Researcher: The target is a bacterial acetyl-CoA hydrolase protein: MNQNADADITLRFLAEPSDVNFGGNVHGGNVMKWIDHAGYTCAANWSSAYCVTAYVGGIRFLKPISVGDLVELKAELMHTGRTSMHISVSVHARNPRDRERRFTTHCILVFVALDDSGKPLRIRDFEPVTEHSKRLNAYAKRMIELREQLQTESQSFLSTMEA

The starting minibinder is: HNFIAIYYSADPDEQAFVASFMHLARKAQALLDDPDADQDDIDKMISNLQELRDYHEEELPDIDLSEVLAEIERIIERLKGR

Predicted structure:
């Protein structure tokens, strides 16, 4: 019953003055740190293991986050490999005095579960059962295919950097 | 000697092995940089790197990771020289 309850994590907090730049907006680096933390929490909760980030894909900064915004990060497990977890992190922000939520940031993270010696650890499989989770799963599989194409392009470019 | 192919692999098992390696290599480098590093921590890191090497042979024998494995051995040698 609760197997799929372990597949997502939501973090909520107010953006603090220490998170911001001179313009009153949260620095993108802090948003990336929050995303990694949310993704890590989701991965660690699913696997019951220490995890490391293996890949960060397609961070999209769509809208700013201001001091005092209520920030919500939703990390959702999309797909599992043998030792890996593909996780969607969506960031929403709103002024707590307003009802308008803004979709500000999205990212896909891949985490690998490690055992106590630091080698990859086999994890339980995730089976998407709801329409929403099936859409996330299909999207993750499509992104894996596109990363193969990116590998080819990156190999070509990066070999020129060695000259 | 195509190091770029290893670092940007789409193969999930290769990617996981490299992620594990980078995790251990970063920690090993911290020990090498610390002249007061505890010998027990050094010995444990050597053991962990040896276990990762053995993991490749046991779980991923069909994936060519020879360049990463050579780097694992080089790190082990540097740690043993402490």
């Amino acid at each position: 019953m609760n197997q799929n309850a372990d597949a997502d994590i939501t973090l909520r907090f107010l953006a603090e003055p220490s998170d911001v730049n001179f313009g009153g907006n949260v620095h993108g680096g802090n948003v990336m740190k929050w995303i990694d933390h949310a993704g890590y929490t989701c991965a660690a909760n699913w696997s019951s293991a220490y995890c490391v980030t293996a890949y960060v894909g397609g961070i999209r900064f769509l809208k700013p986050i201001s001091v005092g915004d209520l920030v919500e990060l939703k990390a959702e497990l999309m797909h599992t490999g043998r030792t890996s977890m593909h996780i969607s992190v969506s960031v929403h922000a709103r002024n707590p005095r307003d009802r308008e939520r803004r979709f500000t940031t999205h990212c896909i993270l891949v985490f690998v579960a490690l055992d106590d010696s630091g080698k990859p650890l086999r994890i339980r499989d995730f089976e998407p059962v709801t329409e929403h989770s099936k859409r996330l799963n299909a999207y993750a599989k499509r992104m894996i295919e596109l990363r193969e194409q990116l590998q080819t392009e990156s190999q070509s470019f990066l070999s020129t950097m060695e000259a | 000697h195509n190091f770029i192919a290893i670092y940007y692999s789409a193969d999930p098992d290769e990617q996981a092995f490299v992620a594990s390696f980078m995790h251990l290599a970063r920690k090993a480098q911290a020990l090498l940089d610390d002249p007061d590093a505890d010998q027990d921590d050094i010995d444990k890191m050597i053991s962990n790197l040896q276990e990762l090497r053995d993991y490749h042979e046991e779980e991923l024998p069909d994936i060519d990771l020879s360049e990463v494995l050579a780097e694992i051995e080089r790190i082990i040698e540097r740690l043993k020289g402490r």

Every effect on binding discussed here, like every structure, comes from computation rather than experiment.

What is the predicted effect of the binder swap Glu51Asn?

Modeller: None. Glu51, in the second helix, hydrogen-bonds to target Ser117, whereas Asn only grazes Ser117 and Lys119, so that bond appears dispensable. The starting design remains our template, the best so far.

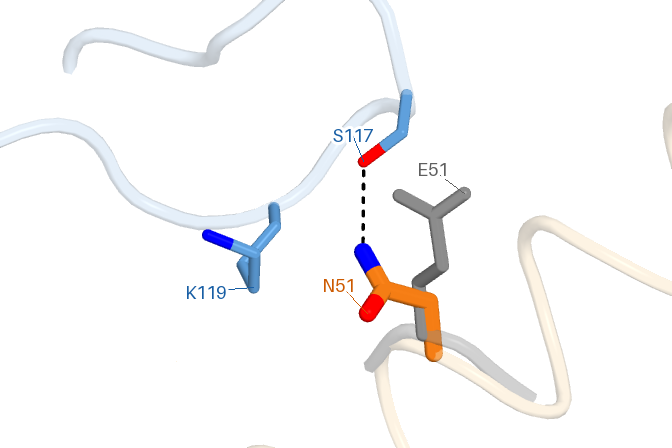
Glu51Asn by target Ser117 and Lys119, with the old side chain gray, the new one orange and target residues blue. Each close-up shows one of several predicted models, with close polar atoms joined by dashes; the description keeps to bonds found in a majority of the models.

Researcher: My budget only covers mutants predicted to bind better. Does Ala16Leu/Leu52Ile qualify?

Modeller: No, predicted binding drops sharply. Ala16, in the first helix, nestles against target Val112 and Pro120, and binder Leu52 rests on target Lys119. The mutant has no reliable placement. Leucine may crowd position 16, but either swap could be responsible.

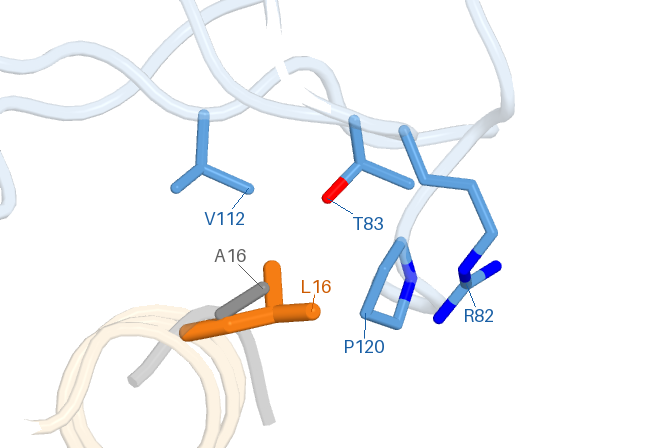
Ala16Leu near target Val112 and Pro120.

Researcher: Is it fair to say Ser20Asp outperforms the template?

Modeller: No, it is predicted to underperform badly. Ser20, in the first helix, hydrogen-bonds to the backbone of target Gly118 and lies against Pro120. With Asp, the model finds no convincing arrangement. A carboxylate probably cannot replace a small hydroxyl so close to the backbone.

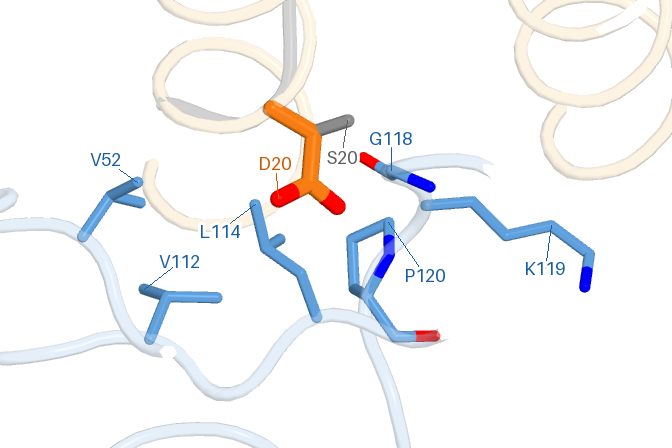
Ser20Asp, overlaid on the earlier pose, near target Gly118 and Pro120.

Researcher: How does Ala16Met fare in the predictions?

Modeller: Far worse. Alanine's fit against target Val112 and Pro120 gives way to an uncertain pose. This swap comes alone, suggesting that even a flexible hydrophobic chain is too large here.

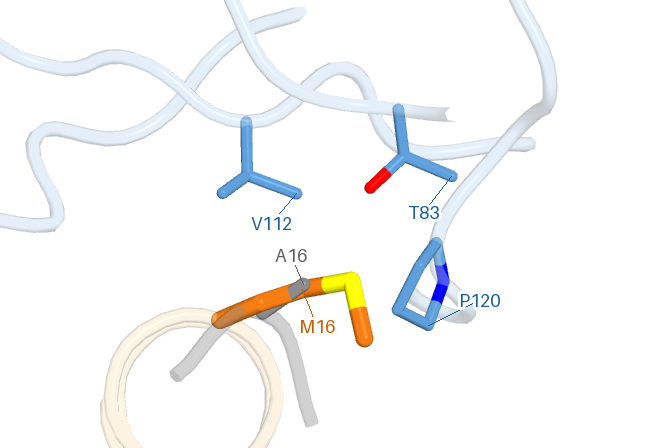
Ala16Met near target Thr83, Val112 and Pro120.

Researcher: What is the computed consequence of Gln15Thr/Ser20Gln?

Modeller: A steep decline. In the template, Gln15 leans on target Ala54 and Ser20 bonds to target Gly118, but the mutant cannot be placed with confidence. Losing serine is my suspicion, given the Asp result, though Thr15 may contribute.

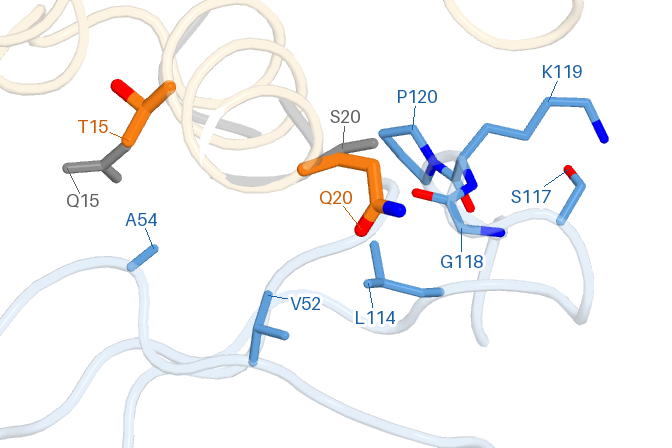
Gln15Thr/Ser20Gln, overlaid on the earlier pose, near target Ala54 and Gly118.

Researcher: Does Pro12Glu earn a place in my budget?

Modeller: It does; predicted binding goes up. Pro12, early in the first helix, has no lasting contact, while Glu reaches out to hydrogen-bond with target Ser84 and His86. The pose shifts and binder Ile4 leaves target Leu158, but the new polar anchor seems to outweigh that. This mutant becomes the template.

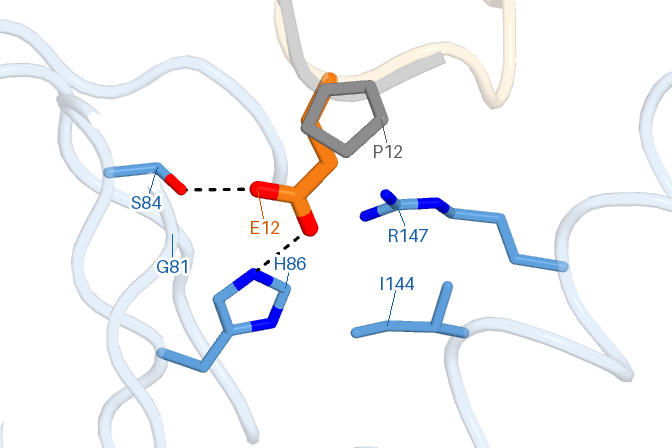
Pro12Glu near target Ser84, His86 and Arg147.

Researcher: Would Tyr7Phe/Glu51Arg beat that template?

Modeller: No, predicted performance is on par. Neither ring at loop position 7 holds a steady contact. Arg51 gives up the hydrogen bond to target Ser117 and merely brushes it and Lys119. Meanwhile, binder Asn48 bonds to the Ser117 backbone and Ile4 regains target Leu158, perhaps compensating.

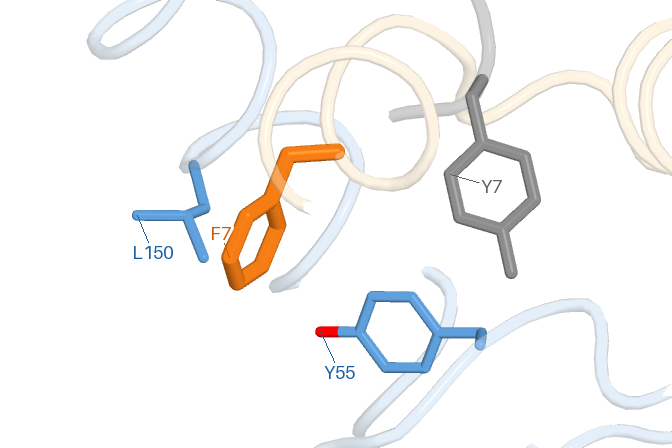
Tyr7Phe near target Tyr55 and Leu150, with the old binder overlaid on the new pose.

Researcher: Briefly, how does Tyr8Ile/His23Val compare?

Modeller: It fares worse in the model. Loop residue Tyr8 has no firm contact in this template, whereas Ile meets target Tyr55, Leu150 and Gln151. The pose shifts, bringing binder Ile4 and Ile6 against the target too. However, His23 covers target Tyr50, Val52 and Leu114, and the smaller Val loses Tyr50. That loss may matter, though the swaps cannot be separated.

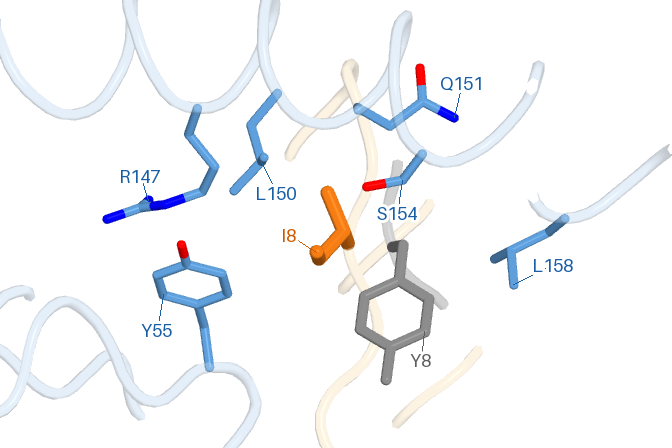
Tyr8Ile near target Tyr55, Leu150 and Gln151.

Researcher: Give me the predicted effect of Ser20Ile.

Modeller: A large decline, with no dependable pose. Isoleucine lacks the hydroxyl that bonds to target Gly118 and adds branched bulk beside Pro120. The trouble at this position therefore seems to go beyond charge.

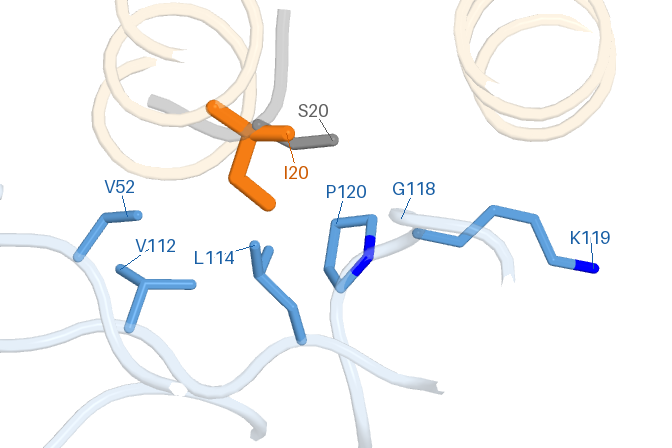
Ser20Ile near target Gly118, Lys119 and Pro120.

Researcher: Is Ala5Gln worth paying for?

Modeller: No, predicted binding is flat. Ala5, in the opening loop, has no stable partner. Gln lies against target Gln151 and Gln155, with a backbone-mediated hydrogen bond to Gln151, and neighbouring loop residues gain packing. Binder Glu59 loses its salt bridge to target Arg82, however, so the changes may cancel.

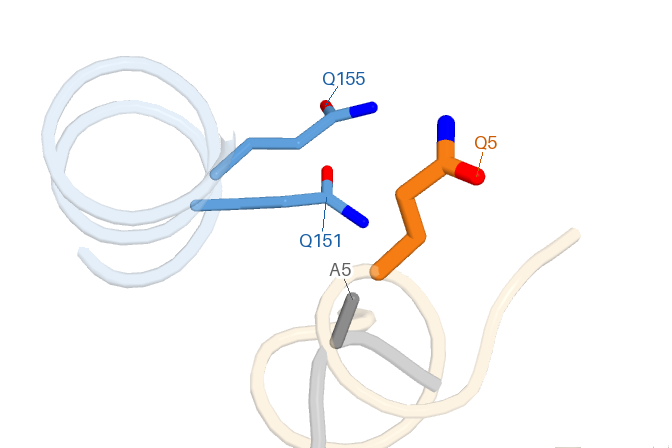
Ala5Gln near target Gln151 and Gln155, with the old binder overlaid on the new pose.

Researcher: Can I say Phe17Asn outperforms the template?

Modeller: No, it is predicted to fall far short. Both residues only skim target Pro120, so the contacts do not explain this. Phenylalanine might support the binder's own fold, which a small polar residue would do poorly.

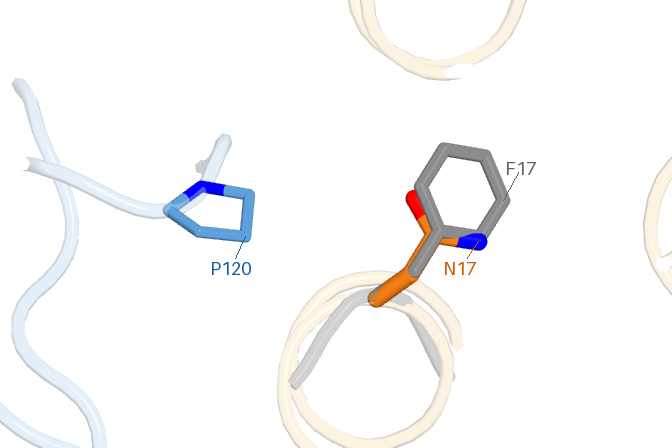
Phe17Asn near target Pro120.

Researcher: And how does Glu59Phe do?

Modeller: Predicted binding is worse. Glu59 forms a salt bridge with target Arg82, and uncharged Phe finds no steady replacement contact. Binder Leu52 also leaves target Lys119, although Glu51 gains a salt bridge there. The lost Arg82 pairing may contribute, but Ala5Gln loses it without a net penalty.

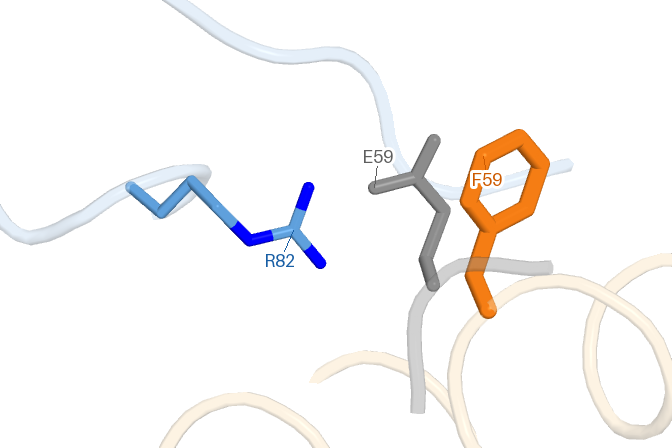
Glu59Phe near target Arg82.

Researcher: What is predicted for Gln15Met/His23Tyr?

Modeller: Improvement. Met15 keeps glutamine's contact with target Ala54 and extends to Val110. Tyr23 retains histidine's contacts with target Tyr50, Val52 and Leu114 and adds Gly118. Binder Tyr8 also settles against target Tyr55. Both swaps plausibly cover this largely hydrophobic surface better, though neither can be credited individually. They join Glu12 in the template.

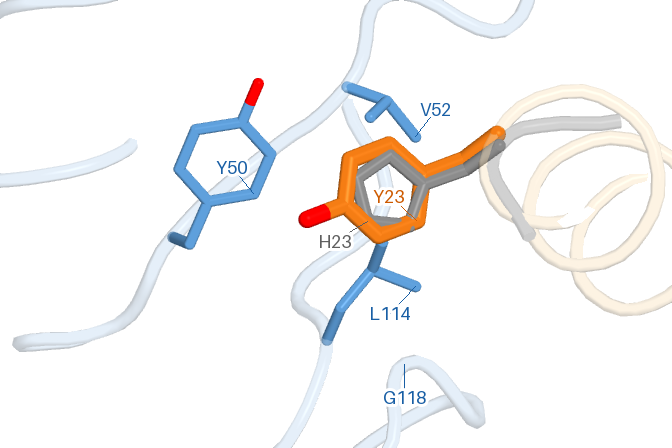
His23Tyr near target Tyr50, Val52, Leu114 and Gly118.

Researcher: Does Ser20Glu make the cut for my budget?

Modeller: No, predicted binding plunges. Glu still touches target Pro120 and gains a salt bridge with Lys119, but the bond to Gly118 disappears and the pose shifts. Despite picking up other contacts, binder Glu12 loses its hydrogen bond to target His86 and the salt bridge it makes with Arg147 in this template. The longer side chain seems to push the helix out of position.

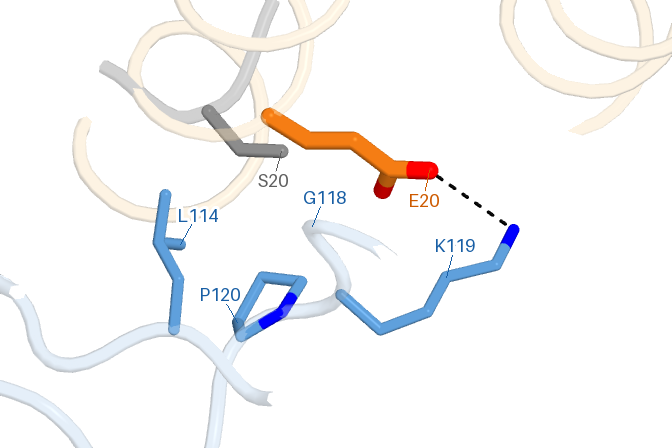
Ser20Glu near target Gly118, Lys119 and Pro120.

Researcher: Is Asn2Met ahead of the template?

Modeller: No, they are about level in the prediction. Asn2 has no consistent contact, whereas Met2 makes backbone-mediated hydrogen bonds with target Tyr50 and Thr53. Binder His1 and Ile4 also engage those residues, while Ala19 leaves target Ala54. Attaching this end of the chain brings no evident net benefit.

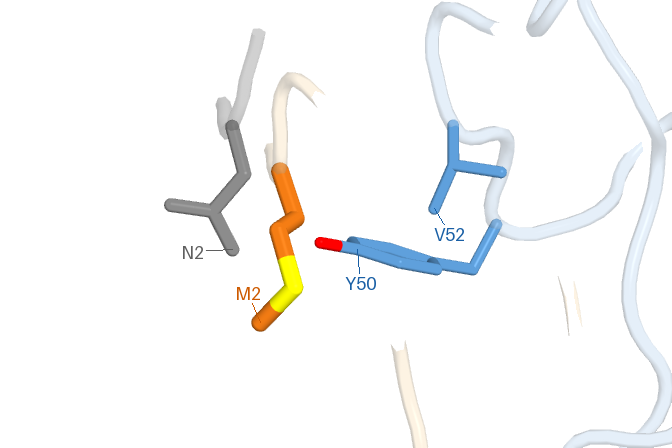
Asn2Met near target Tyr50 and Val52.

Researcher: How does Tyr7Asn/Ala16Tyr fare against the template?

Modeller: Much worse, the model predicts. Position 7 still has no steady partner. Tyr16 touches target Ala54, Ser84, Val110 and Val112 and hydrogen-bonds to Ser84 and His86, but loses alanine's contact with Pro120. Binder Met15 trades target Val110 for Tyr55, which binder Tyr8 leaves. Crowding at 16 would fit the earlier mutants, although Asn7 cannot be excluded.

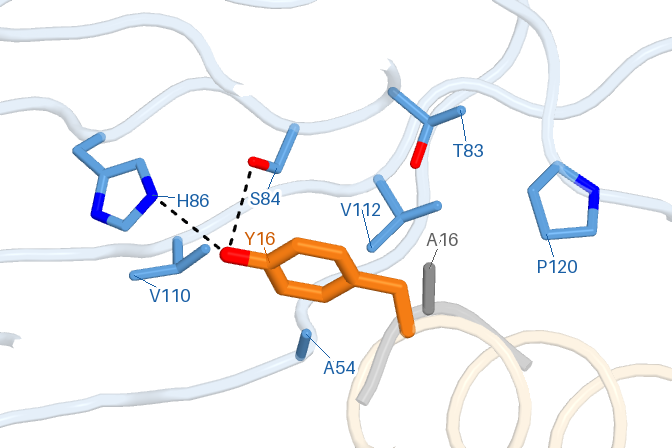
Ala16Tyr near target Ser84, His86, Val110 and Val112.

Researcher: What is the computed consequence of Ala10Val?

Modeller: Essentially none. Ala10, in the loop before the first helix, touches target Glu148 and makes a backbone-mediated hydrogen bond with Gln151. Val keeps only packing against Gln151, suggesting some tolerance here. The template stays.

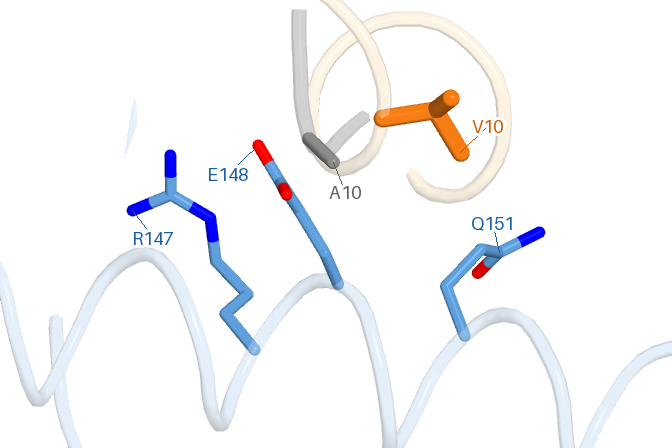
Ala10Val near target Arg147, Glu148 and Gln151.

Researcher: Which design comes out best overall?

Modeller: Pro12Glu/Gln15Met/His23Tyr, which has a confidently modelled interface and is predicted to bind far better than the starting design. Its sequence is: HNFIAIYYSADEDEMAFVASFMYLARKAQALLDDPDADQDDIDKMISNLQELRDYHEEELPDIDLSEVLAEIERIIERLKGR

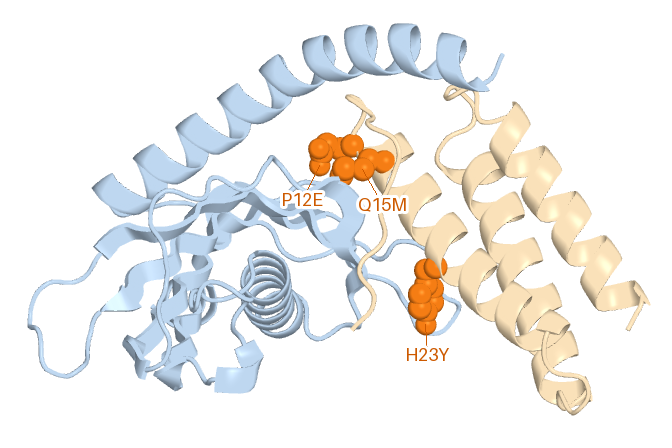
The final complex, with the target pale blue, the binder pale orange and side chains changed from the start as orange spheres.

Researcher: So what does this target want from a binder?

Modeller: The predictions favor a closely seated first helix with small residues at its centre: Ala16 against target Val112 and Pro120, and Ser20 bonded to the Gly118 backbone. On either side, they favor the pairing of a long hydrophobic Met15 over target Ala54 and Val110 with an aromatic Tyr23 over target Tyr50, Val52 and Leu114.

Acidic residues anchor the helix's beginning, with Glu12 meeting target Ser84, His86 and Arg147, and Asp13 pairing with target Arg82. From the second helix, binder Leu52 and Tyr55 rest on target Lys119, and that tyrosine also bonds to Arg82. Phe17 and Glu59 are worth keeping, though the reasons are less certain.

Above all, the predictions argue against enlarging positions 16 and 20, even when that offers new bonds. Position 51 appears tolerant, and extra contacts from the opening loop do not by themselves promise better predicted binding.